Side-chain swaps in a minibinder against a PQQ-dependent sugar dehydrogenase

The binder covers a largely hydrophobic surface on a PQQ-dependent sugar dehydrogenase from Pasteurellaceae, made up of several strands, their neighbouring loops and the N-terminal segment of the chain shown. It is a minibinder of 74 residues with three helices. All structures here are computed, so every effect on binding is a prediction rather than a measurement.

Target sequence: MLFLCWPTIAPSSIIYYPKDGAIKEWQNSLLITTLKSGAIYRVKLDGKSEQVQGDFSKHFKTDNRYRNAVISPDTRKIYVATDAVGYGLGKNGKPNTEMQNKGAIVVFEYTGK

Starting binder sequence: QSPEERELRDRLREFAEAAEELRRERGGGGSVEAYVEEFRRFLDEAVRAARRSDIPFRVMRQAFELIFRLLREQ

In silico complex, binder last:
């Protein structure tokens, strides 16, 4: 059940990466930020954008808690807000309160051709 | 009322009932209320994201339920 898992993984927001985005591999995908898991999870939609297709891939895992994300207008950057306090799951899955970029905006930039 | 608002309201009612059950089992207090509030905020974000992208809320919810199952199994 959804709520029983919430304290463990704590998804925080969900956004859509557009069909014409610059990151071709990410086109027509949903991105989910997570607090405790400290990562962005991505899954593609089918051609009609009516169903989730395939499995999630995990991106940008850090020790931070990701609160929400915004995609840049040119679709090459993802701005992610991090929490100033709280705990997340560390690299080995144990609780961790020592976060690197607390209360910040972290920018992930696609630099491919 | 819109279908998205009806669905959101139904989900919040289900969540509140489940959170109350969890509270009785664990002797909860403020932490249960915070848990419910974080879930409400997430659902609100998903509704707004669906409206901005024209992706149906049903699809957003499907993705969200899938990630909970996947990470729970981890």
């Amino acid at each position: 059940m959804l709520f029983l898992c919430w304290p463990t993984i704590a998804p925080s927001s969900i956004i859509y990466y557009p069909k014409d985005g610059a990151i071709k591999e990410w086109q027509n995908s949903l991105l989910i930020t997570t607090l405790k898991s400290g990562a962005i999870y991505r899954v593609k939609l089918d051609g009609k954008s009516e169903q989730v297709q395939g499995d999630f891939s995990k991106h940008f895992k850090t020790d931070n808690r990701y609160r929400n994300a915004v995609i840049s207008p040119d679709t090459r950057k993802i701005y992610v807000a991090t929490d100033a306090v709280g705990y997340g799951l560390g690299k080995n899955g144990k609780p961790n309160t020592e976060m690197q970029n607390k209360g910040a905006i972290v920018v992930f930039e696609y630099t491919g051709k | 009322q819109s279908p998205e608002e009806r669905e959101l309201r139904d989900r919040l009612r289900e969540f509140a009932e489940a959170a109350e059950e969890l509270r009785r089992e664990r002797g909860g207090g403020g932490s249960v209320e915070a848990y419910v509030e974080e879930f409400r905020r997430f659902l609100d974000e998903a509704v707004r994201a669906a409206r901005r992208s024209d992706i149906p809320f049903r699809v957003m919810r499907q993705a969200f339920e899938l990630i909970f199952r996947l990470l729970r199994e981890q």

In the starting model, binder helix 1 touches target Phe3. Helix 2 runs from target Trp6 past Ile14 to Tyr16, with a salt bridge from binder Glu38 to target Arg67, and helix 3 reaches target Leu30, Ile32, Val52 and Phe56. Every swap is made in the binder and compared with the template, the best design up to that point.

Trial 1. S53L lowers predicted affinity. Binder Ser53, at the end of helix 2, rests against target Tyr16, whereas the leucine variant cannot be placed on the target with confidence. Leucine often packs well on an aromatic ring, so a plausible inference is that this site lacks room for it. The starting design remains the template.

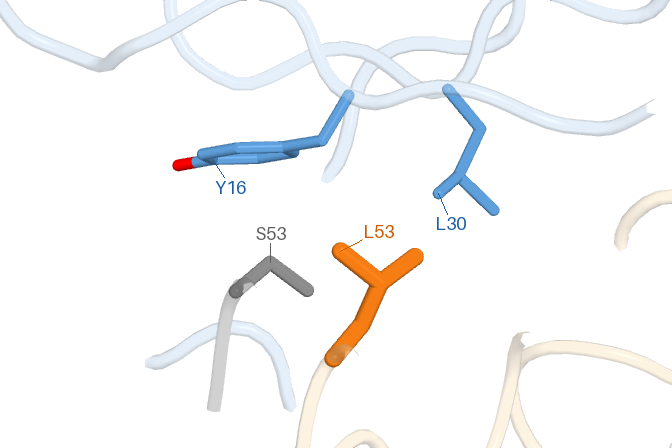
S53L beside target Tyr16 and Leu30, with the old side chain in gray, the new one in orange and target residues in blue. In every panel, a dashed line is a polar contact in that particular model; the text counts only contacts that most of the models share.

Trial 2. With A49F, predicted binding is weaker. Binder Ala49 lies one turn earlier on helix 2, against target Ile14, and the phenylalanine variant has no reliable pose. A methyl group lets a helix sit close to a strand, and a ring may hold the two apart. The swap is dropped.

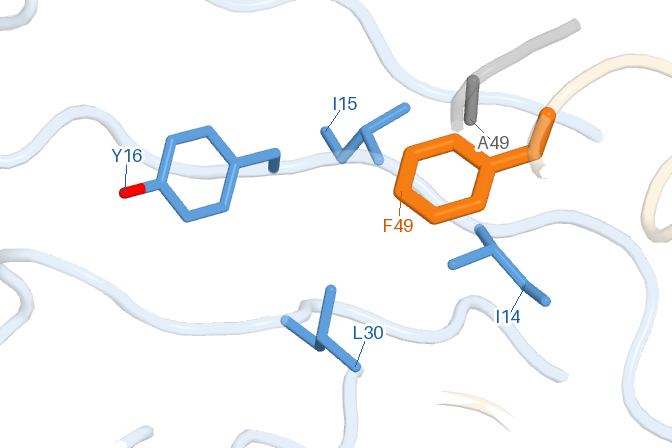
The A49F site with target Ile14, Ile15, Tyr16 and Leu30.

Trial 3. F42M and V59Y together give much lower predicted affinity. In the template, binder Phe42 on helix 2 spreads over target Trp6 and the stretch from Pro11 to Ile14, while Val59 on helix 3 meets target Leu45 and Glu50. The variant's placement is uncertain. Losing the flat ring or crowding the valine site could each be responsible, and neither swap is kept.

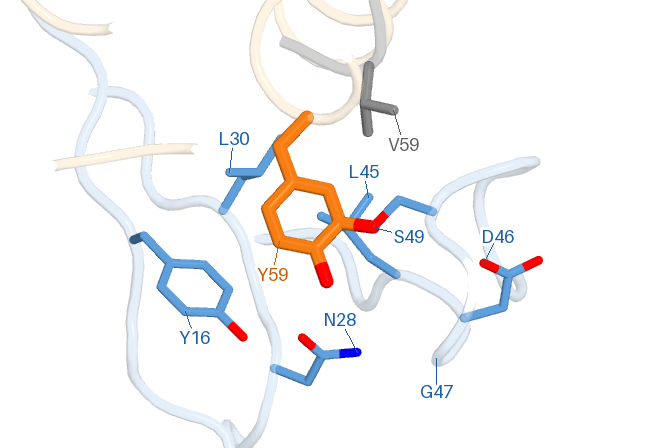
V59Y among target residues including Tyr16, Leu30, Leu45 and Ser49.

Trial 4. F15Y with R23Y, both in helix 1, makes predicted binding stronger. Binder Phe15 touches target Phe3, but Tyr15 has no lasting contact. Position 23 goes the other way: the arginine has no steady partner, while the tyrosine lies against target Trp6 and Pro7. The pose shifts, bringing binder Leu22, Arg26 and Leu71 onto Trp6. Binder Leu71 leaves target Ile9, and the hydrogen bonds from binder Tyr35 and Arg58 to the target backbone disappear. Aromatic rings pair well with tryptophan and proline, which makes Tyr23 the likelier contributor, although the swaps are not tested separately. Both enter the template.

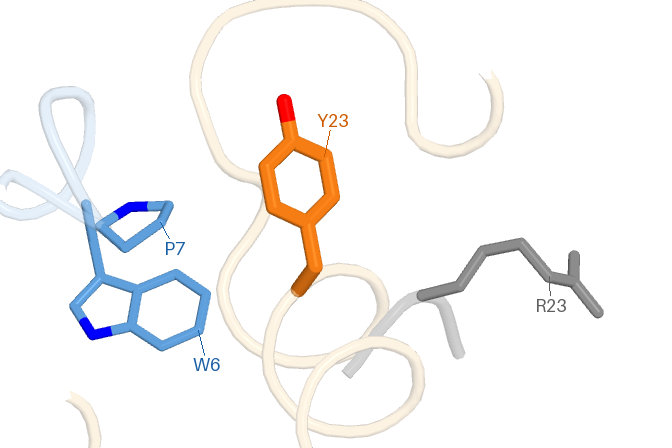
R23Y with target Trp6 and Pro7, the old binder being laid onto the new pose.

Trial 5. Predicted affinity is far lower for Y23V with F42S. Binder Tyr23 covers target Trp6 and Pro7, and Phe42 now spans target Pro11 to Ile14 along with Ile32. With valine and serine in their places, no dependable pose emerges. Both swaps remove a ring from a hydrophobic contact, so the cost cannot be assigned to either. The template keeps both rings.

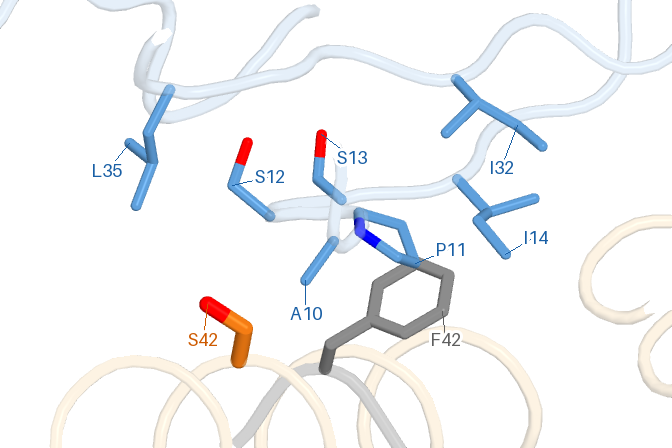
F42S with the target stretch from Ala10 to Ile14, plus Ile32 and Leu35.

Trial 6. R26P and R52Y weaken predicted binding greatly. Binder Arg26, at the end of helix 1, lies along target Trp6, and Arg52 on helix 2 only grazes target Ile14. Neither replacement holds a contact. The binder shifts, and although its Phe39 reaches target Trp6, its Leu22 leaves that residue and its Phe42 leaves target Ile32. Proline lacks both arginine's reach and a backbone NH, so it may disturb the helix end, but Tyr52 could share the blame. Both are discarded.

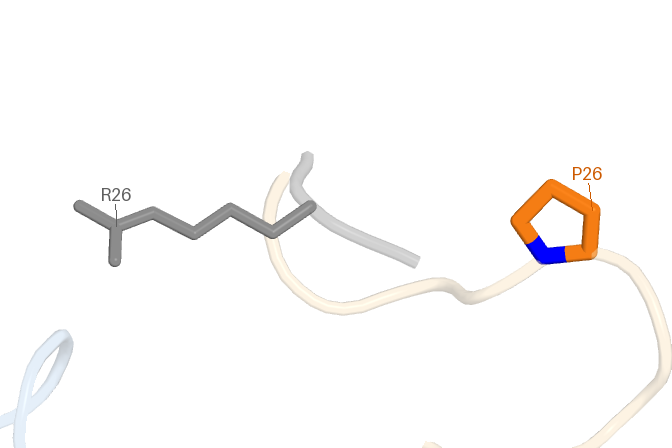
The R26P site with the old binder laid onto the new pose and no target residue near enough to be drawn.

Trial 7. For E25F with I55A, predicted affinity is much lower. Binder Glu25 in helix 1 has no regular target partner, whereas Ile55, in the loop between helices 2 and 3, touches target Tyr16 and Leu45. The variant does not dock convincingly. Alanine may be too short to fill the isoleucine's place, though an effect of the added phenylalanine cannot be excluded. The template is unchanged.

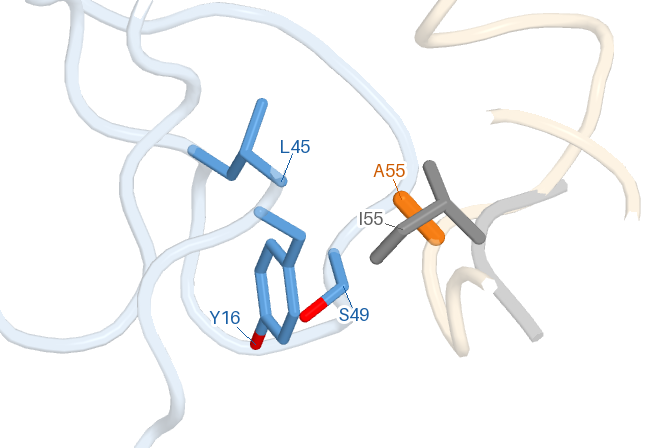
I55A next to target Tyr16, Leu45 and Ser49.

Trial 8. G27R leaves predicted binding about the same. Binder Gly27, in the loop after helix 1, brushes target Leu4, and the arginine just brushes target Phe3. Binder Leu71 loses its contact with target Trp6 at no evident cost. A flexible, charged side chain can probably stay mostly in solvent here. The template retains glycine.

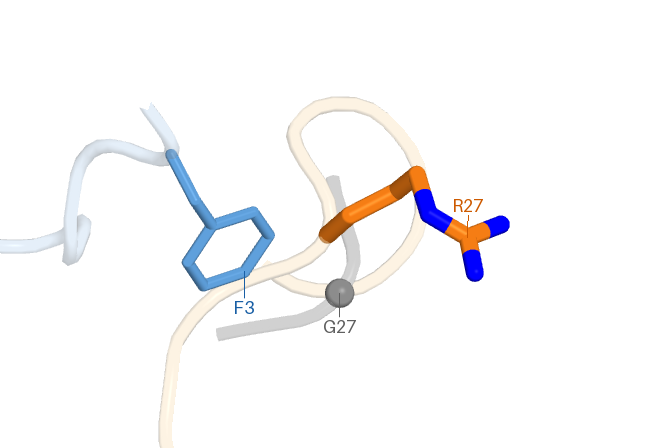
G27R near target Phe3.

Trial 9. Combining F42V and S53L produces far weaker predicted binding. The template's Phe42 covers target Pro11 to Ile14 and Ile32, and its Ser53 meets target Tyr16, but the variant has no trustworthy pose. S53L alone carries a smaller penalty in trial 1, suggesting that valine adds to the damage by covering less surface, although the templates differ. Neither swap is retained.

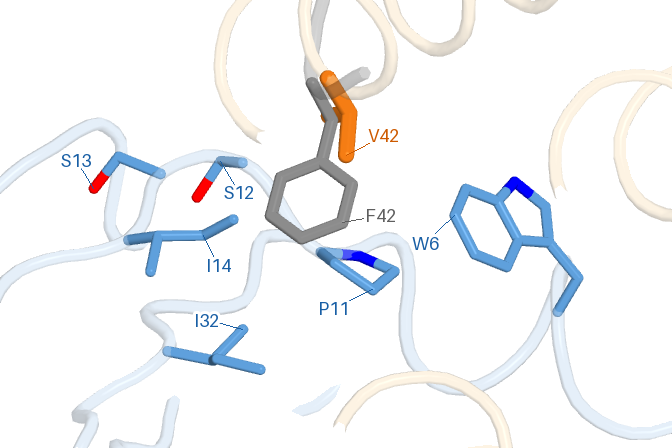
F42V with target Trp6, Pro11, Ser12, Ser13, Ile14 and Ile32.

Trial 10. F39E sharply lowers predicted affinity. Neither phenylalanine nor glutamate at this helix 2 position makes a steady target contact, so direct contacts do not explain the result. The pose moves, however: binder Leu22 and Leu71 leave target Trp6, and binder Leu70 leaves target Ile9, while new contacts form with target Leu2, Ile14 and Glu50. Phe39 may support the packing of the binder's helices, which a charge would upset. It stays in the template.

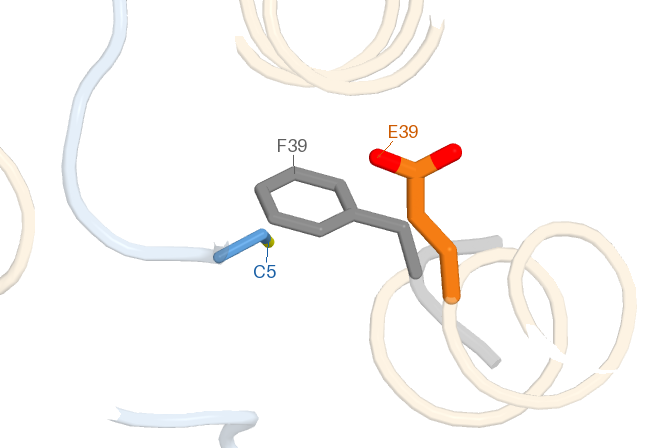
F39E with target Cys5.

Trial 11. Predicted binding is much weaker with A49R and L70H. Binder Ala49 sits against target Ile14, and Leu70 on helix 3 against target Ile9 and Phe56. The variant's position on the target is unresolved. Both swaps put polar groups on hydrophobic partners, and arginine may also be too bulky, as phenylalanine appears to be in trial 2. The pair is set aside.

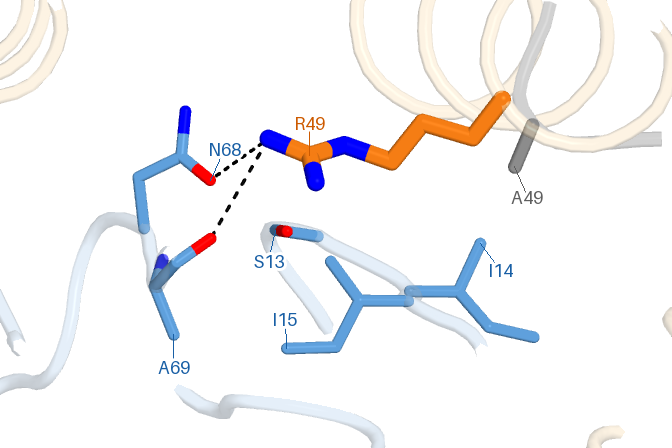
A49R among target Ser13, Ile14, Ile15, Asn68 and Ala69.

Trial 12. G27F gives far lower predicted affinity. Where binder Gly27 only skims target Leu4, the new ring settles on target Pro7. The pose shifts, with binder Phe39 and Phe68 meeting target Trp6 as Leu22 and Arg26 leave it, and binder Phe42 coming off target Ile14. Since arginine is tolerated here, glycine itself seems dispensable; the ring more likely draws the complex into a poorer arrangement. The swap is not adopted.

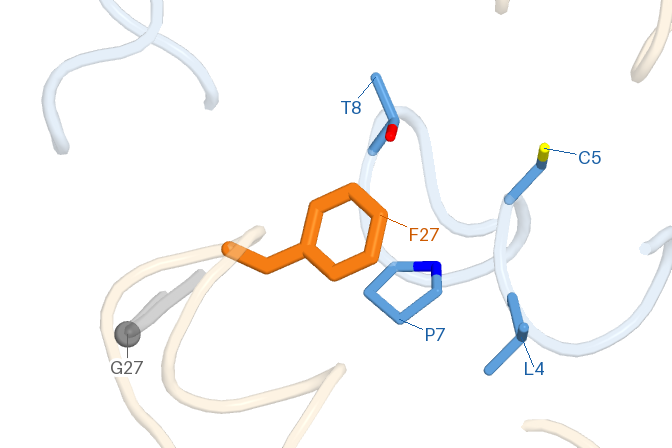
G27F with target Leu4, Cys5, Pro7 and Thr8, the old binder being laid onto the new pose.

Trial 13. L71F makes predicted binding weaker. Binder Leu71, near the end of helix 3, contacts target Trp6 and Pro7, while phenylalanine contacts target Ile9 instead. Binder Arg58 gains a hydrogen bond to the backbone of target Glu50 and binder Phe64 reaches target Ile14, but binder Arg26 and Phe42 lose target Trp6 and Ile32, respectively. The rigid ring may fit this loop less well than leucine, which the template keeps.

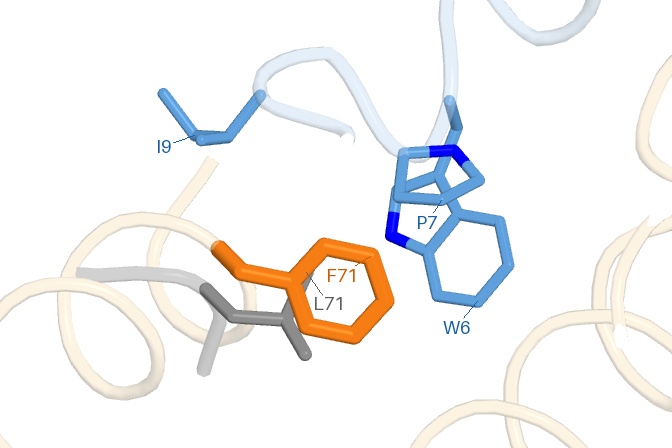
L71F beside target Trp6, Pro7 and Ile9.

Trial 14. With Y35K and L66Y, predicted affinity is far lower. Binder Tyr35 on helix 2 rests on target Pro7, a contact lysine does not maintain. On helix 3, Leu66 touches target Phe56, and tyrosine there also reaches target Val52. The pose changes, and binder Phe39 and Phe42 replace Leu22 and Arg26 on target Trp6. Loss of the ring against proline is one possible cause and added bulk at position 66 another. Neither swap goes forward.

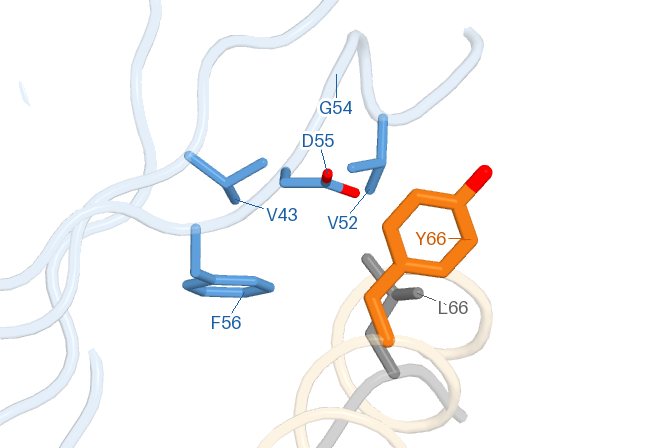
L66Y with target Val43, Val52, Gly54, Asp55 and Phe56.

Trial 15. F42Y plus M60R yields much weaker predicted binding. Binder Phe42 lies over target Pro11 to Ile14 and Ile32, and Met60 on helix 3 touches target Ile14 and Leu30. No confident placement is found for the variant. A hydroxyl and a charge would both be costly to bury on this patch, but their effects are not separated. The template stands.

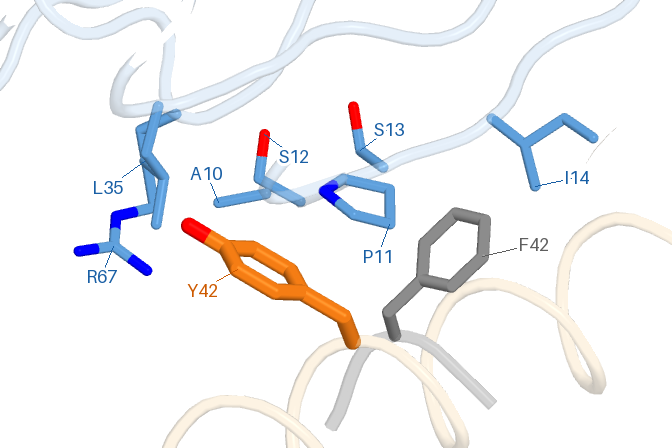
F42Y with target Ala10 to Ile14, Leu35 and Arg67, the variant being laid onto the template's pose.

Trial 16. A63V raises predicted affinity. Binder Ala63 on helix 3 lightly touches target Leu30, Val52 and Phe56. Valine keeps these light contacts and extends them to target Ile14 and Ile32. Binder Ala46 also meets target Ile14, while binder Ile55 loses target Leu45 and binder Met60 loses target Leu30. The extra methyl groups probably fill spare room in a hydrophobic hollow. Val63 joins the template.

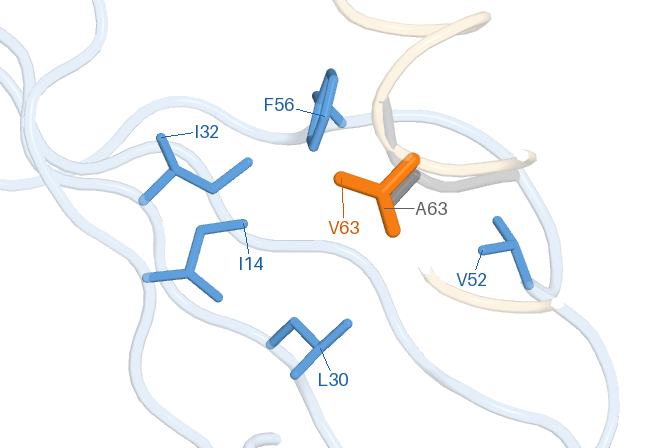
A63V surrounded by target Ile14, Leu30, Ile32, Val52 and Phe56.

Trial 17. Predicted affinity is much lower when G27F and L71F are combined. In this template, binder Gly27 has no steady contact and Leu71 touches target Pro7 and Ile9. Both new rings go to target Trp6, binder Leu22 leaves it, and the salt bridge from binder Glu38 to target Arg67 is lost. Each swap is also unfavorable alone on the previous template, so both may contribute. Neither is kept.

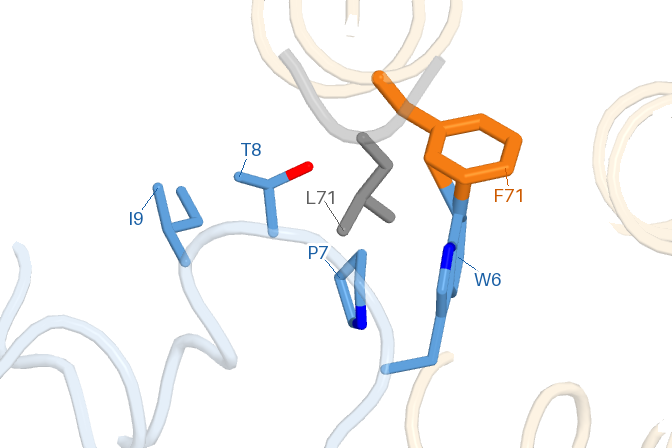
L71F with target Trp6, Pro7, Thr8 and Ile9.

The best design overall is that of trial 16, carrying F15Y, R23Y and A63V. Its predicted binding is much stronger than that of the starting design, and its interface is modelled with confidence.

Final binder sequence: QSPEERELRDRLREYAEAAEELYRERGGGGSVEAYVEEFRRFLDEAVRAARRSDIPFRVMRQVFELIFRLLREQ

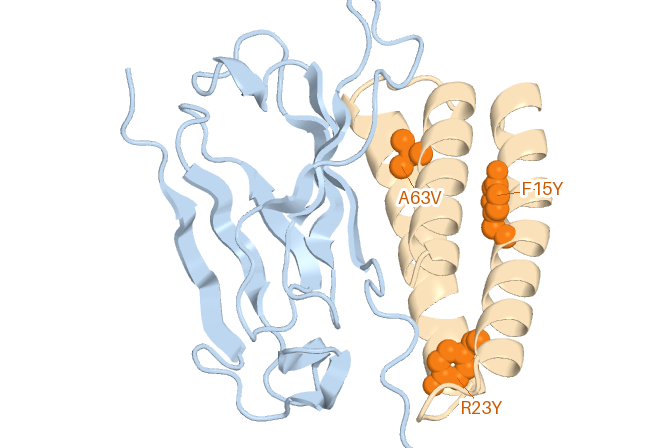
The whole final complex, with the target in pale blue, the binder in pale orange and side chains that differ from the start as orange spheres.

The predictions favor close hydrophobic packing on two parts of this target. At target Trp6 and Pro7, they favor an aromatic ring at binder position 23, supported by Leu22, Arg26, Tyr35 and Leu71. Across the strands, they favor Phe42 over target Pro11 to Ile14, a modestly sized valine at position 63, and aliphatic residues at binder positions 55, 59, 60, 66, 67 and 70. Every replacement of Phe42 fares badly, though always alongside another swap. Binder positions 49 and 53 appear to need small side chains, and position 39 prefers phenylalanine to a charge. The final model also keeps polar links from binder Glu38 to target Arg67 and from binder Gln62 to the backbone of target Val52. The changes to avoid are phenylalanine at positions 27 and 71, bulk where helix 2 approaches target Ile14 and Tyr16, and probably charged or polar groups on the hydrophobic patch.